# Nanobody variants against an ArsR family transcriptional regulator

Target, an ArsR family transcriptional regulator: MTVLPTLESASTQDCRESTSQPALDAEDAKQKASVFKALADPNRLRLLSMVKAEASGESCVCDLTEPLGLGQPTVSHHLKILVDAGLLHREKRGTWAYYSLVPGALDAVAGMVTGL

Starting nanobody binder, numbered sequentially along its chain: DVQLVESGGGLVQAGGSLRLSCAASGFTGPIIPMYWGRQAPGKGREWVSGIFEKVNEIAYAKSVKGRFTISRDNAKNTLYLQMNNLKPEDTALYYCARLTRGDDYVLYWGQGTQVTVSS

Backbone model:
Amino acid sequence: MTVLPTLESASTQDCRESTSQPALDAEDAKQKASVFKALADPNRLRLLSMVKAEASGESCVCDLTEPLGLGQPTVSHHLKILVDAGLLHREKRGTWAYYSLVPGALDAVAGMVTGL
Amino acid sequence: DVQLVESGGGLVQAGGSLRLSCAASGFTGPIIPMYWGRQAPGKGREWVSGIFEKVNEIAYAKSVKGRFTISRDNAKNTLYLQMNNLKPEDTALYYCARLTRGDDYVLYWGQGTQVTVSS
């Protein structure tokens, strides 16, 4: 009478995983989603790109309107969305507003995506 | 009166470490992002690292990622920068900055603390 050894195989059905990071809570997800919503617009992406490309590090709202083919109130609305999301810094100089990237904000956005 | 005071700079050999501190006072309202920046001689300002509380994120410039660690002590209202594996190209005046909330985000800068890394 021969007893065969029991073979063990790796389970492909184990749903338990060890993670070193907690999942996003609801409030954290809400805050991050608001920033992604601010980026989810072609005109706002173009505005960010234009401000980032400016050699002086800032752009006047007057210089941002012509390339987009939009009225200044519409461009100002988009810029406000980006400021409220913490992506742009706004400084008023007389009658004109100047916009610059918040230092490291785009790097933080990249970290939000990769750290999900 | 808003005030930012940096400390902890000095002379260190390449591969060495320093810990910078930035004590903030006179700010009111909720905690807001704070940053470390630096300016090397003859160069413009470079952002180094920041804490972005709105999105619960910490970010680093590519040139310092993995070597520098930003942290904050809310009880002391103090921002820290732990700098490890320092390189000669890290030589700069290091300053902290803080945004305030209001109609406009106003960026305040400290006077800075010098870090010099000898080869």
């Amino acid at each position: 009478m021969t007893v065969l050894p029991t073979l063990e195989s790796a389970s492909t059905q184990d749903c338990r995983e060890s993670t070193s990071q907690p999942a996003l809570d609801a409030e954290d997800a809400k805050q991050k989603a608001s920033v992604f919503k601010a980026l989810a617009d072609p005109n706002r992406l173009r505005l960010l790109s234009m401000v980032k490309a400016e050699a002086s590090g800032e752009s006047c709202v007057c210089d941002l309107t012509e390339p987009l083919g939009l009225g200044q109130p519409t461009v100002s609305h988009h810029l406000k969305i980006l400021v409220d999301a913490g992506l742009l810094h706004r400084e008023k100089r007389g009658t004109w507003a100047y916009y610059s990237l918040v230092p490291g904000a785009l790097d933080a956005v990249a970290g939000m995506v990769t750290g999900l | 009166d808003v005030q930012l005071v940096e400390s902890g700079g000095g002379l260190v050999q390449a591969g060495g470490s320093l810990r910078l501190s930035c004590a903030a006072s006179g700010f009111t309202g909720p905690i807001i992002p704070m940053y470390w920046g630096r300016q090397a001689p003859g160069k413009g300002r470079e952002w180094v690292s920041g804490i972005f509380e709105k999105v619960n994120e910490i970010a680093y410039a590519k040139s310092v990622k993995g070597r520098f660690t930003i942290s904050r002590d809310n009880a002391k209202n103090t921002l820290y920068l732990q700098m490890n594996n320092l390189k000669p190209e890290d030589t700069a005046l290091y300053y902290c900055a803080r945004l305030t909330r209001g109609d406009d985000y106003v960026l305040y800068w400290g006077q800075g603390t010098q870090v010099t890394v000898s080869s």

Every structure and binding outcome here is computed, and none has been measured.

## Round 1

Should I expect F52→W/L99→H/D104→N to leave the starting binder's hold on the target intact, or change it?

Prediction: Change it, for the worse. The starting design remains the current lead. Its F52, in CDR2, rests against target G104, A105 and A108, while in CDR3, L99 meets target V102 and D104 forms a salt bridge with target R90. The variant cannot be placed reliably on the target, and none of the three swaps can be blamed alone.

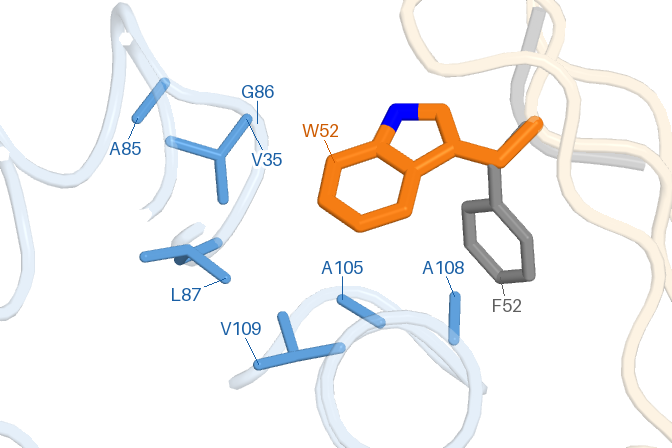
F52→W near target V35, L87, A105 and A108, with the old side chain gray, the new one orange and target residues blue. The close-ups each come from a single predicted structure, whose polar contacts are dashed; some don't hold up in repeat predictions, and the text doesn't count them.

## Round 2

Rank N56→S against the current lead: which binds the target more strongly?

Prediction: The current lead is expected to bind more strongly. Binder N56, in CDR2, only grazes target D28 and K32, yet with serine the modelled complex becomes uncertain. A shorter side chain may reach these charged residues less easily, but such faint contacts do not really explain the loss.

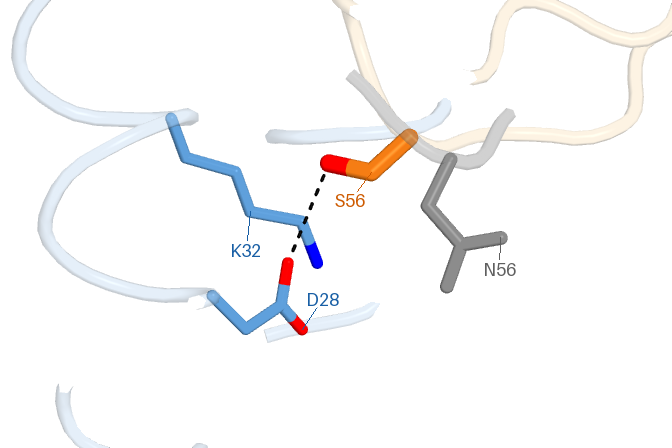
N56→S beside target D28 and K32.

## Round 3

With K54→I, is binding to the target tightened or loosened?

Prediction: Loosened, by the look of it. Binder K54, in CDR2, donates a hydrogen bond to the backbone of target D84. An isoleucine side chain has no polar group to do this, which may contribute, though the variant gives no dependable binding geometry to inspect.

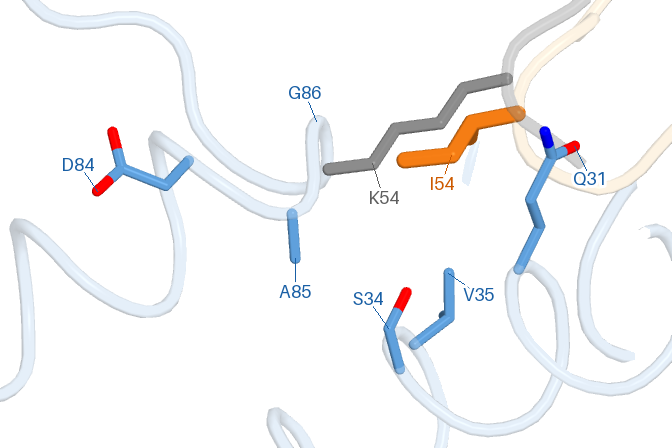
K54→I near target Q31, V35, D84 and A85.

## Round 4

Does F52→Y leave binding unchanged?

Prediction: No, predicted binding goes up, and this variant becomes the current lead. Tyrosine keeps the ring's contacts with target G104, A105 and A108, adds one with target P103, and hydrogen-bonds to that proline's backbone. The added hydroxyl probably anchors a ring that already fits.

Elsewhere, binder E53 gains a backbone hydrogen bond to target Q31, and binder V55 reaches target A108. The improvement comes despite the loss of two salt bridges, from binder E57 to target K32 and from binder D104 to target R90.

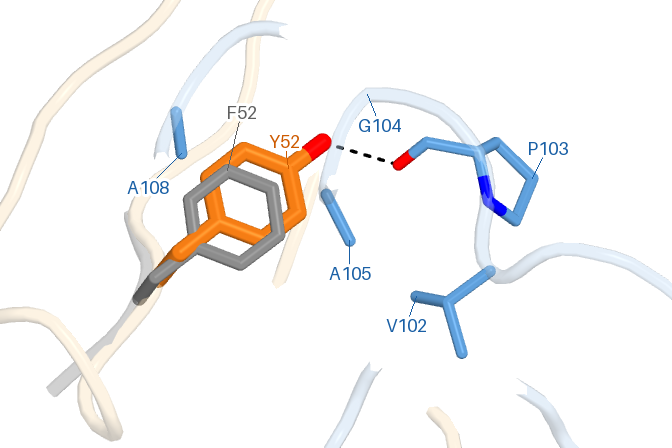
F52→Y alongside target P103, G104, A105 and A108.

## Round 5

Should I expect Y52→E/K54→F/Y105→R to leave binding intact, or change it?

Prediction: Change it, very much for the worse. In the current lead, Y52 lies against the target's P103 loop, K54 hydrogen-bonds to target Q31 and D84, and Y105 in CDR3 leans on target R90. The variant has no trustworthy placement. Losing the ring at 52 and bringing an arginine near target R90 are both plausible costs, but this round cannot separate the swaps.

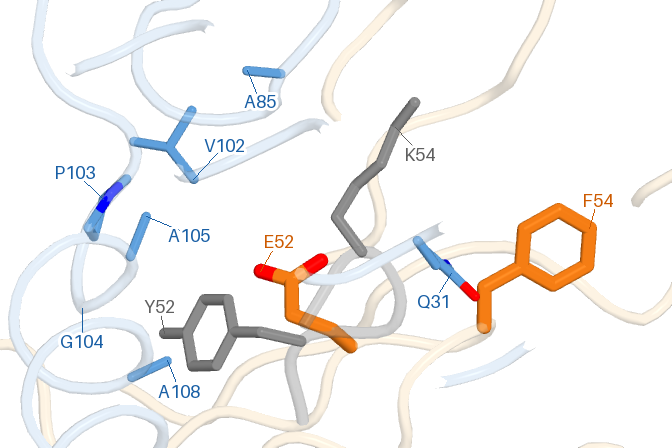
Y52→E/K54→F laid onto the earlier design's pose, near target Q31, A85, P103 and A108.

## Round 6

Rank E57→R against the current lead: which binds more strongly?

Prediction: The current lead, by a wide computed margin. Binder E57, in CDR2, touches target M112 here, and in the starting design it also pairs with target K32. Arginine could crowd this spot or be repelled by that lysine, although the variant's position is too uncertain to confirm either idea.

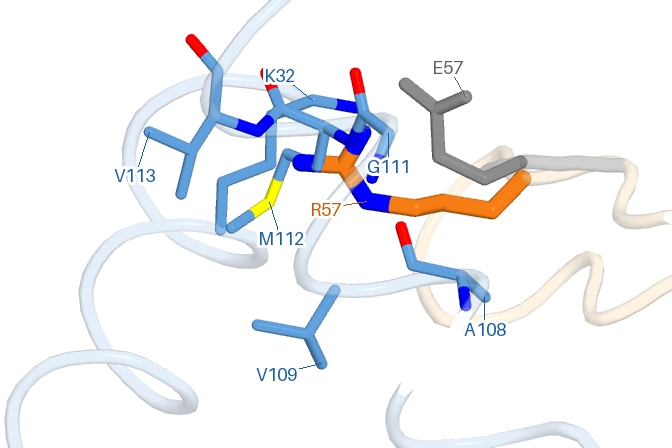
E57→R laid onto the earlier design's pose, near target K32, A108 and M112.

## Round 7

With Y52→W, is binding tightened or loosened?

Prediction: Greatly loosened, it seems. Binder Y52 fits against target P103, G104, A105 and A108, whereas the tryptophan variant finds no convincing arrangement. Its double ring is probably too bulky to lie the same way, and it lacks the hydroxyl that bonds to the target backbone.

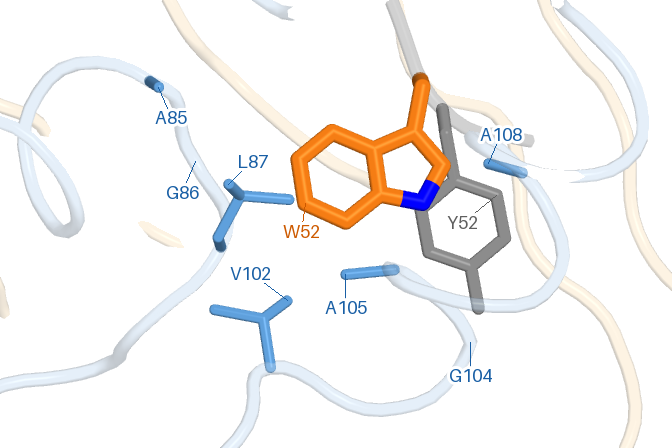
Y52→W among target L87, V102, G104, A105 and A108.

## Round 8

Does A59→R leave binding unchanged?

Prediction: No, expected binding goes down sharply. Binder A59, in CDR2, sets its methyl group against D107 and A108 on a target helix. Contact through so short a side chain suggests that the two proteins are close together here. Arginine might complement target D107 in charge, but it likely lacks room, and no reliable complex emerges.

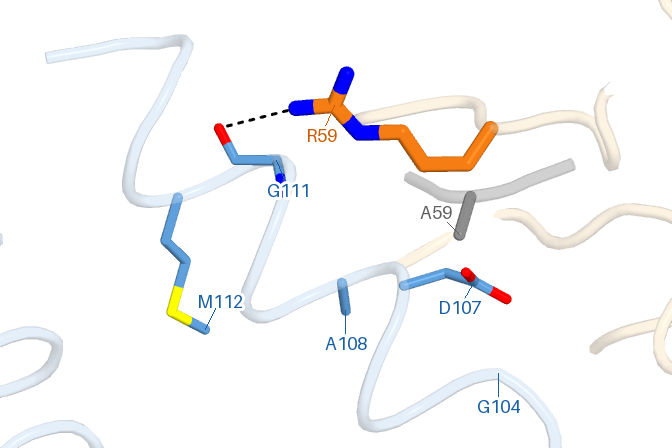
A59→R facing target D107, A108 and M112.

## Round 9

Should I expect A59→D to leave binding intact, or change it?

Prediction: Change it, and much for the worse. Aspartate would put a negative charge where the binder's alanine touches target D107, itself negative, and the variant's contacts cannot be assigned with confidence. Since both charges fare badly at 59, the simplest inference is that the site suits something small and neutral.

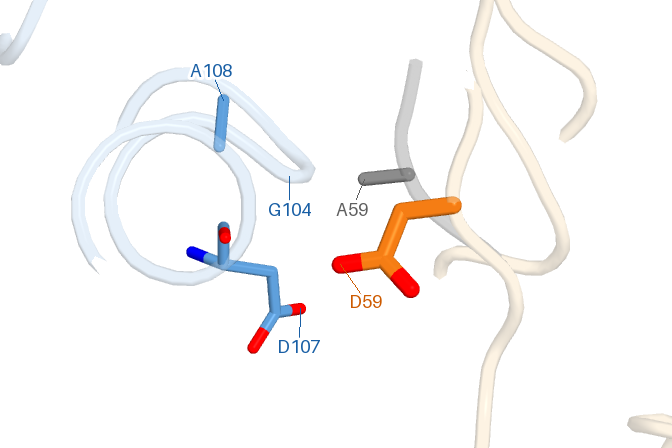
A59→D facing target G104, D107 and A108.

## Round 10

Rank Y52→V against the current lead: which binds the target more strongly?

Prediction: The current lead is modelled as far stronger. Valine is hydrophobic, but it seems too short to cover the target surface from P103 to A108 and cannot replace tyrosine's hydrogen bond. How this variant would sit is unresolved. Together with the tryptophan result, this points to a single aromatic ring as the size that suits binder position 52.

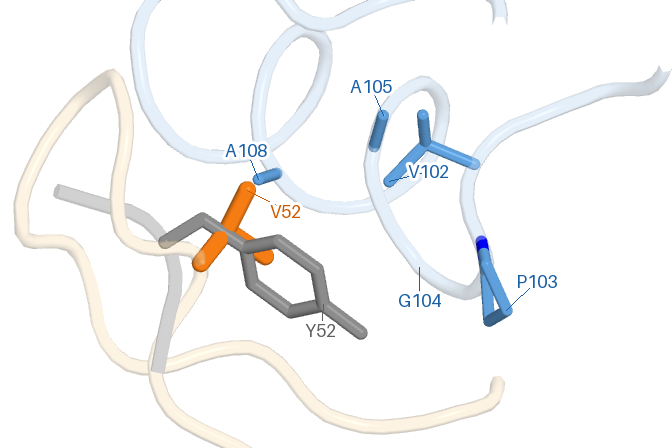
Y52→V next to target P103, G104, A105 and A108.

## Round 11

With V55→D, is binding to the target tightened or loosened?

Prediction: Loosened a great deal, by the look of it. Binder V55, in CDR2, nestles against target V35, A108 and M112, a hydrophobic patch formed by helical residues, while its backbone hydrogen-bonds to target K32. Aspartate yields no well-defined complex. Burying a carboxylate in this patch would probably strip away its water with little in return.

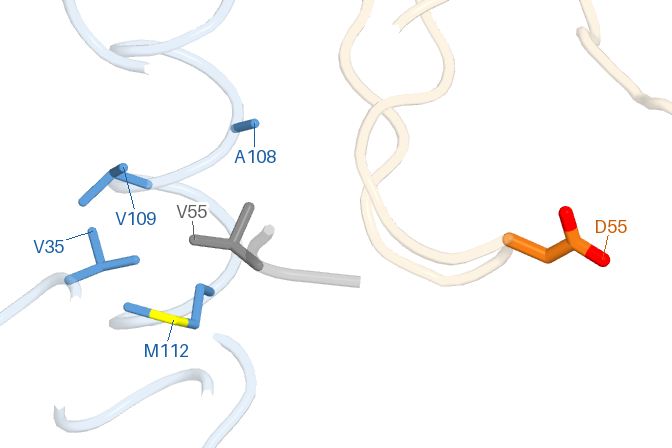
V55→D laid onto the earlier design's pose, near target V35, A108, V109 and M112.

## Round 12

Does P33→V leave binding unchanged?

Prediction: No, computed binding goes up, and V33 joins Y52 in the current lead. Binder P33, in CDR1, makes no consistent contact, and valine only brushes target V102, so direct contact hardly accounts for the gain.

Removing proline's backbone constraint may let the loops settle differently. Binder K54 now meets target V35, and binder Y105 hydrogen-bonds to target D84. In exchange, the binder loses the hydrogen bonds from E53 to target Q31 and from K54 to target D84, along with V55's contact with target A108.

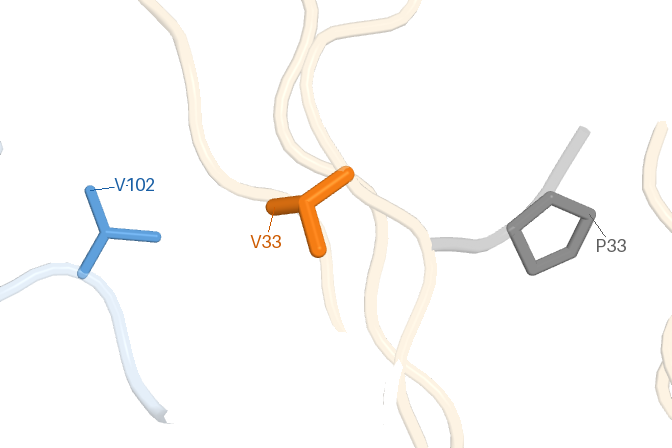
P33→V near target V102, with the earlier binder laid onto the variant's pose.

## Round 13

Should I expect V55→L to leave binding intact, or change it?

Prediction: Change it, for the better, so L55 is carried forward. Valine touches target K32, V35 and M112, whereas leucine touches target V35, A108 and V109 and keeps the backbone hydrogen bond to target K32. The longer nonpolar side chain appears to reach further into the hydrophobic patch. Binder K54 also recovers its hydrogen bond to the backbone of target D84.

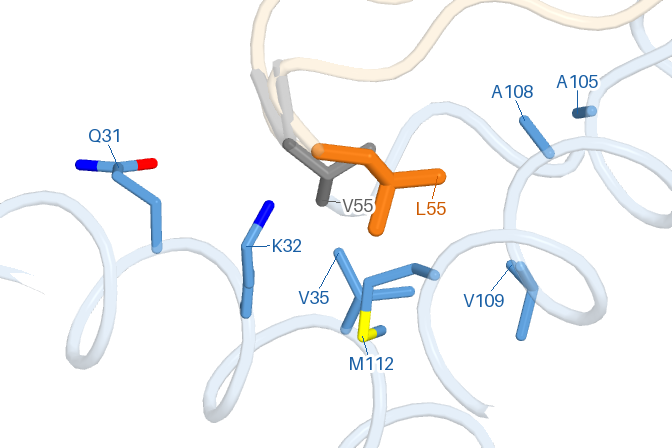
V55→L among target K32, V35, A108, V109 and M112.

## Round 14

Rank I32→L/Y35→I/K54→T against the current lead: which binds more strongly?

Prediction: The variant appears stronger, and all three swaps enter the current lead. In the binder's CDR1, position 32 trades a glancing contact with target G86 for equally light ones with target V83 and D84, and I35 meets target P103 as tyrosine does. Binder T54 stays against target A85 and hydrogen-bonds to its backbone, replacing lysine's bond to target D84 and contact with target V35.

Nearby, binder E53 regains its backbone hydrogen bond to target Q31, and binder N56 bonds to target D28 and, through its backbone, to target K32. Binder Y52 and A59 lose their packing against target P103 and D107, respectively. The richer hydrogen bonding may explain the gain, but no single swap can claim it.

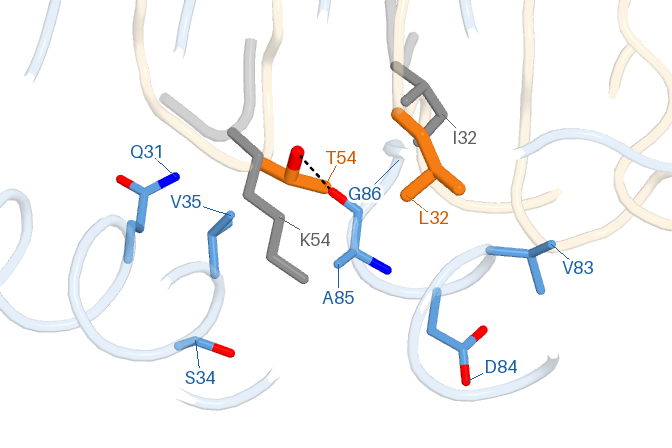
I32→L/K54→T near target Q31, V83, D84, A85 and G86.

## Round 15

With T54→F, is binding tightened or loosened?

Prediction: Seemingly neither, so the current lead keeps T54. Phenylalanine gives up the hydrogen bond to the backbone of target A85 but spreads over target V35, A85, G86, L87 and A105. Binder Y52 also adds contact with target P103, and binder L55 with target K32 and M112. Broader packing may roughly offset the lost bond.

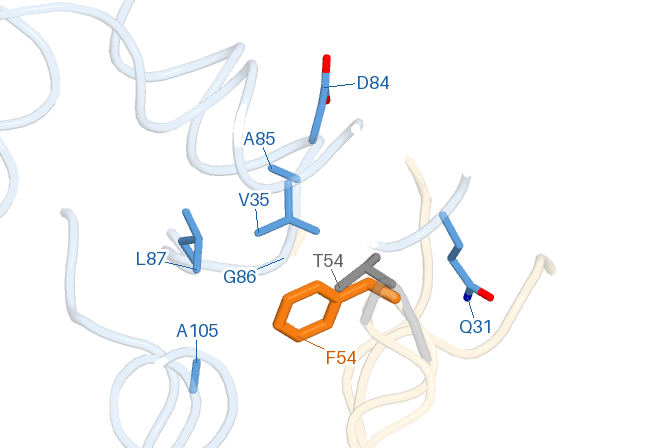
T54→F among target V35, A85, G86, L87 and A105.

## Round 16

Does I35→M leave binding unchanged?

Prediction: Yes, modelled binding is essentially unchanged, and I35 stays. Both side chains rest against target P103, as the original tyrosine does. The proline ring seems to accept nonpolar partners of different shapes, and methionine's extra reach brings no new contact.

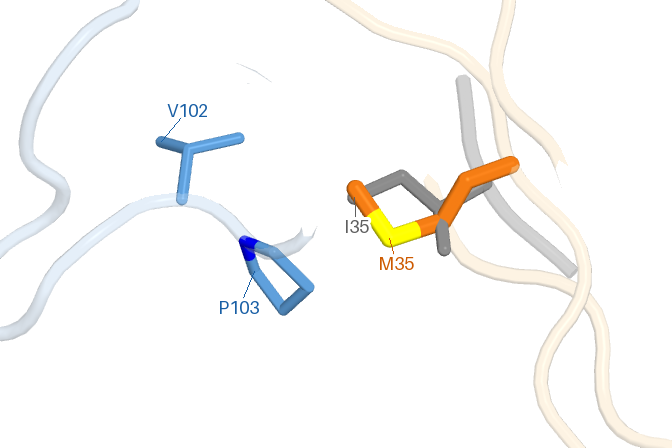
I35→M beside target V102 and P103.

## Round 17

Should I expect V33→N/T54→E/R101→Y to leave binding intact, or change it?

Prediction: Change it, greatly for the worse. Binder V33 by now sits against target V102, while asparagine only skims that residue and target G86. Glutamate at 54 still touches target A85 but loses the hydrogen bond. In CDR3, binder R101 forms a salt bridge with target D84, which tyrosine scarcely reaches.

Binder L99 and Y105 also lose their packing against target H89 and R90, respectively. Removing a positive charge and adding a negative one near target D84 is a plausible cause, though the swaps are not tested separately.

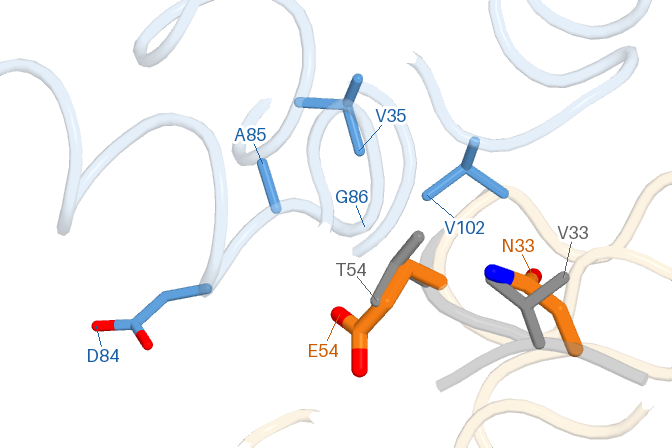
V33→N/T54→E near target D84, A85, G86 and V102.

## Round 18

Rank L55→V/E57→V/Y105→T against the current lead: which binds the target more strongly?

Prediction: The current lead is expected to bind far more strongly. Valine at binder position 55 exchanges target A108 and V109 for M112, reversing the swap favored in round 13. Valine at 57 touches target A108 and M112 but cannot keep E57's salt bridge with target K32, present again in the current lead.

Binder T105 retains the contact with target V83 and the backbone pairing with target R90, but loses tyrosine's hydrogen bonds to target K80 and D84 and its packing against target D84 and R90. Binder R101 gains a hydrogen bond to the backbone of target D84, apparently too little to compensate. Each swap's share of the loss is unknown.

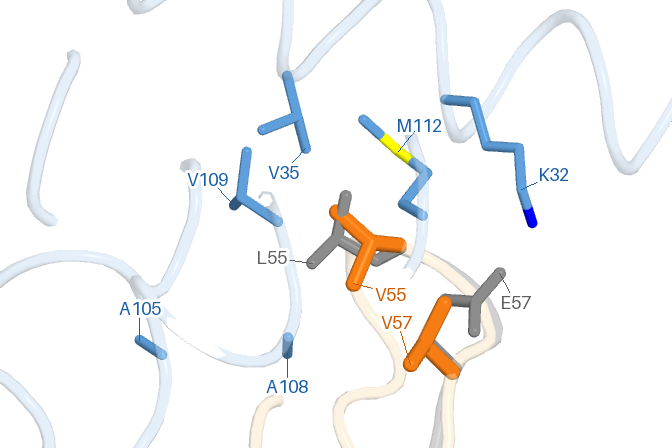
L55→V/E57→V near target K32, V35, A108, V109 and M112.

## The overall best design

The lead from round 14 finishes on top and is predicted to bind far better than the start. It carries I32→L/P33→V/Y35→I/F52→Y/K54→T/V55→L.

Its sequence: DVQLVESGGGLVQAGGSLRLSCAASGFTGPILVMIWGRQAPGKGREWVSGIYETLNEIAYAKSVKGRFTISRDNAKNTLYLQMNNLKPEDTALYYCARLTRGDDYVLYWGQGTQVTVSS

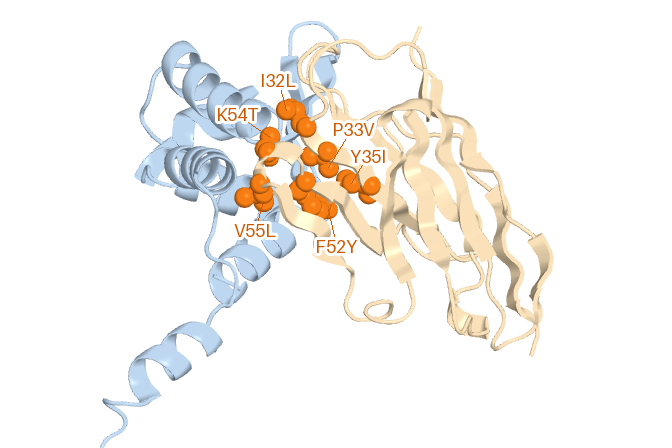
The whole final complex, with the target pale blue, the binder pale orange and the side chains that differ from the start as orange spheres.

## What this target wants from a binder

The predictions favor an interface centred on the binder's CDR2. Position 52 does best with tyrosine, whose ring covers target G104, A105 and A108 while its hydroxyl bonds to the backbone of target P103. Position 55 does best with leucine, against target V35, A108 and V109. They also favor a small A59, and keeping N56 and E57 opposite target D28 and K32. Position 54 accepts either a hydrogen-bonding threonine or a broadly packing phenylalanine.

Around this core, the favored binder covers target V102 and P103 with nonpolar V33, I35 and framework W47, and methionine serves equally at 35. In CDR3, R101 pairs with target D84, Y105 spans target K80, V83, D84 and R90, and L99 and L107 meet target H89, though no single swap tests these roles.

The predictions argue against tryptophan or valine at binder position 52, aspartate at 55, serine at 56, arginine at 57 and either charge at 59. Proline at 33 is also disfavored, as is isoleucine at 54, at least in the starting design.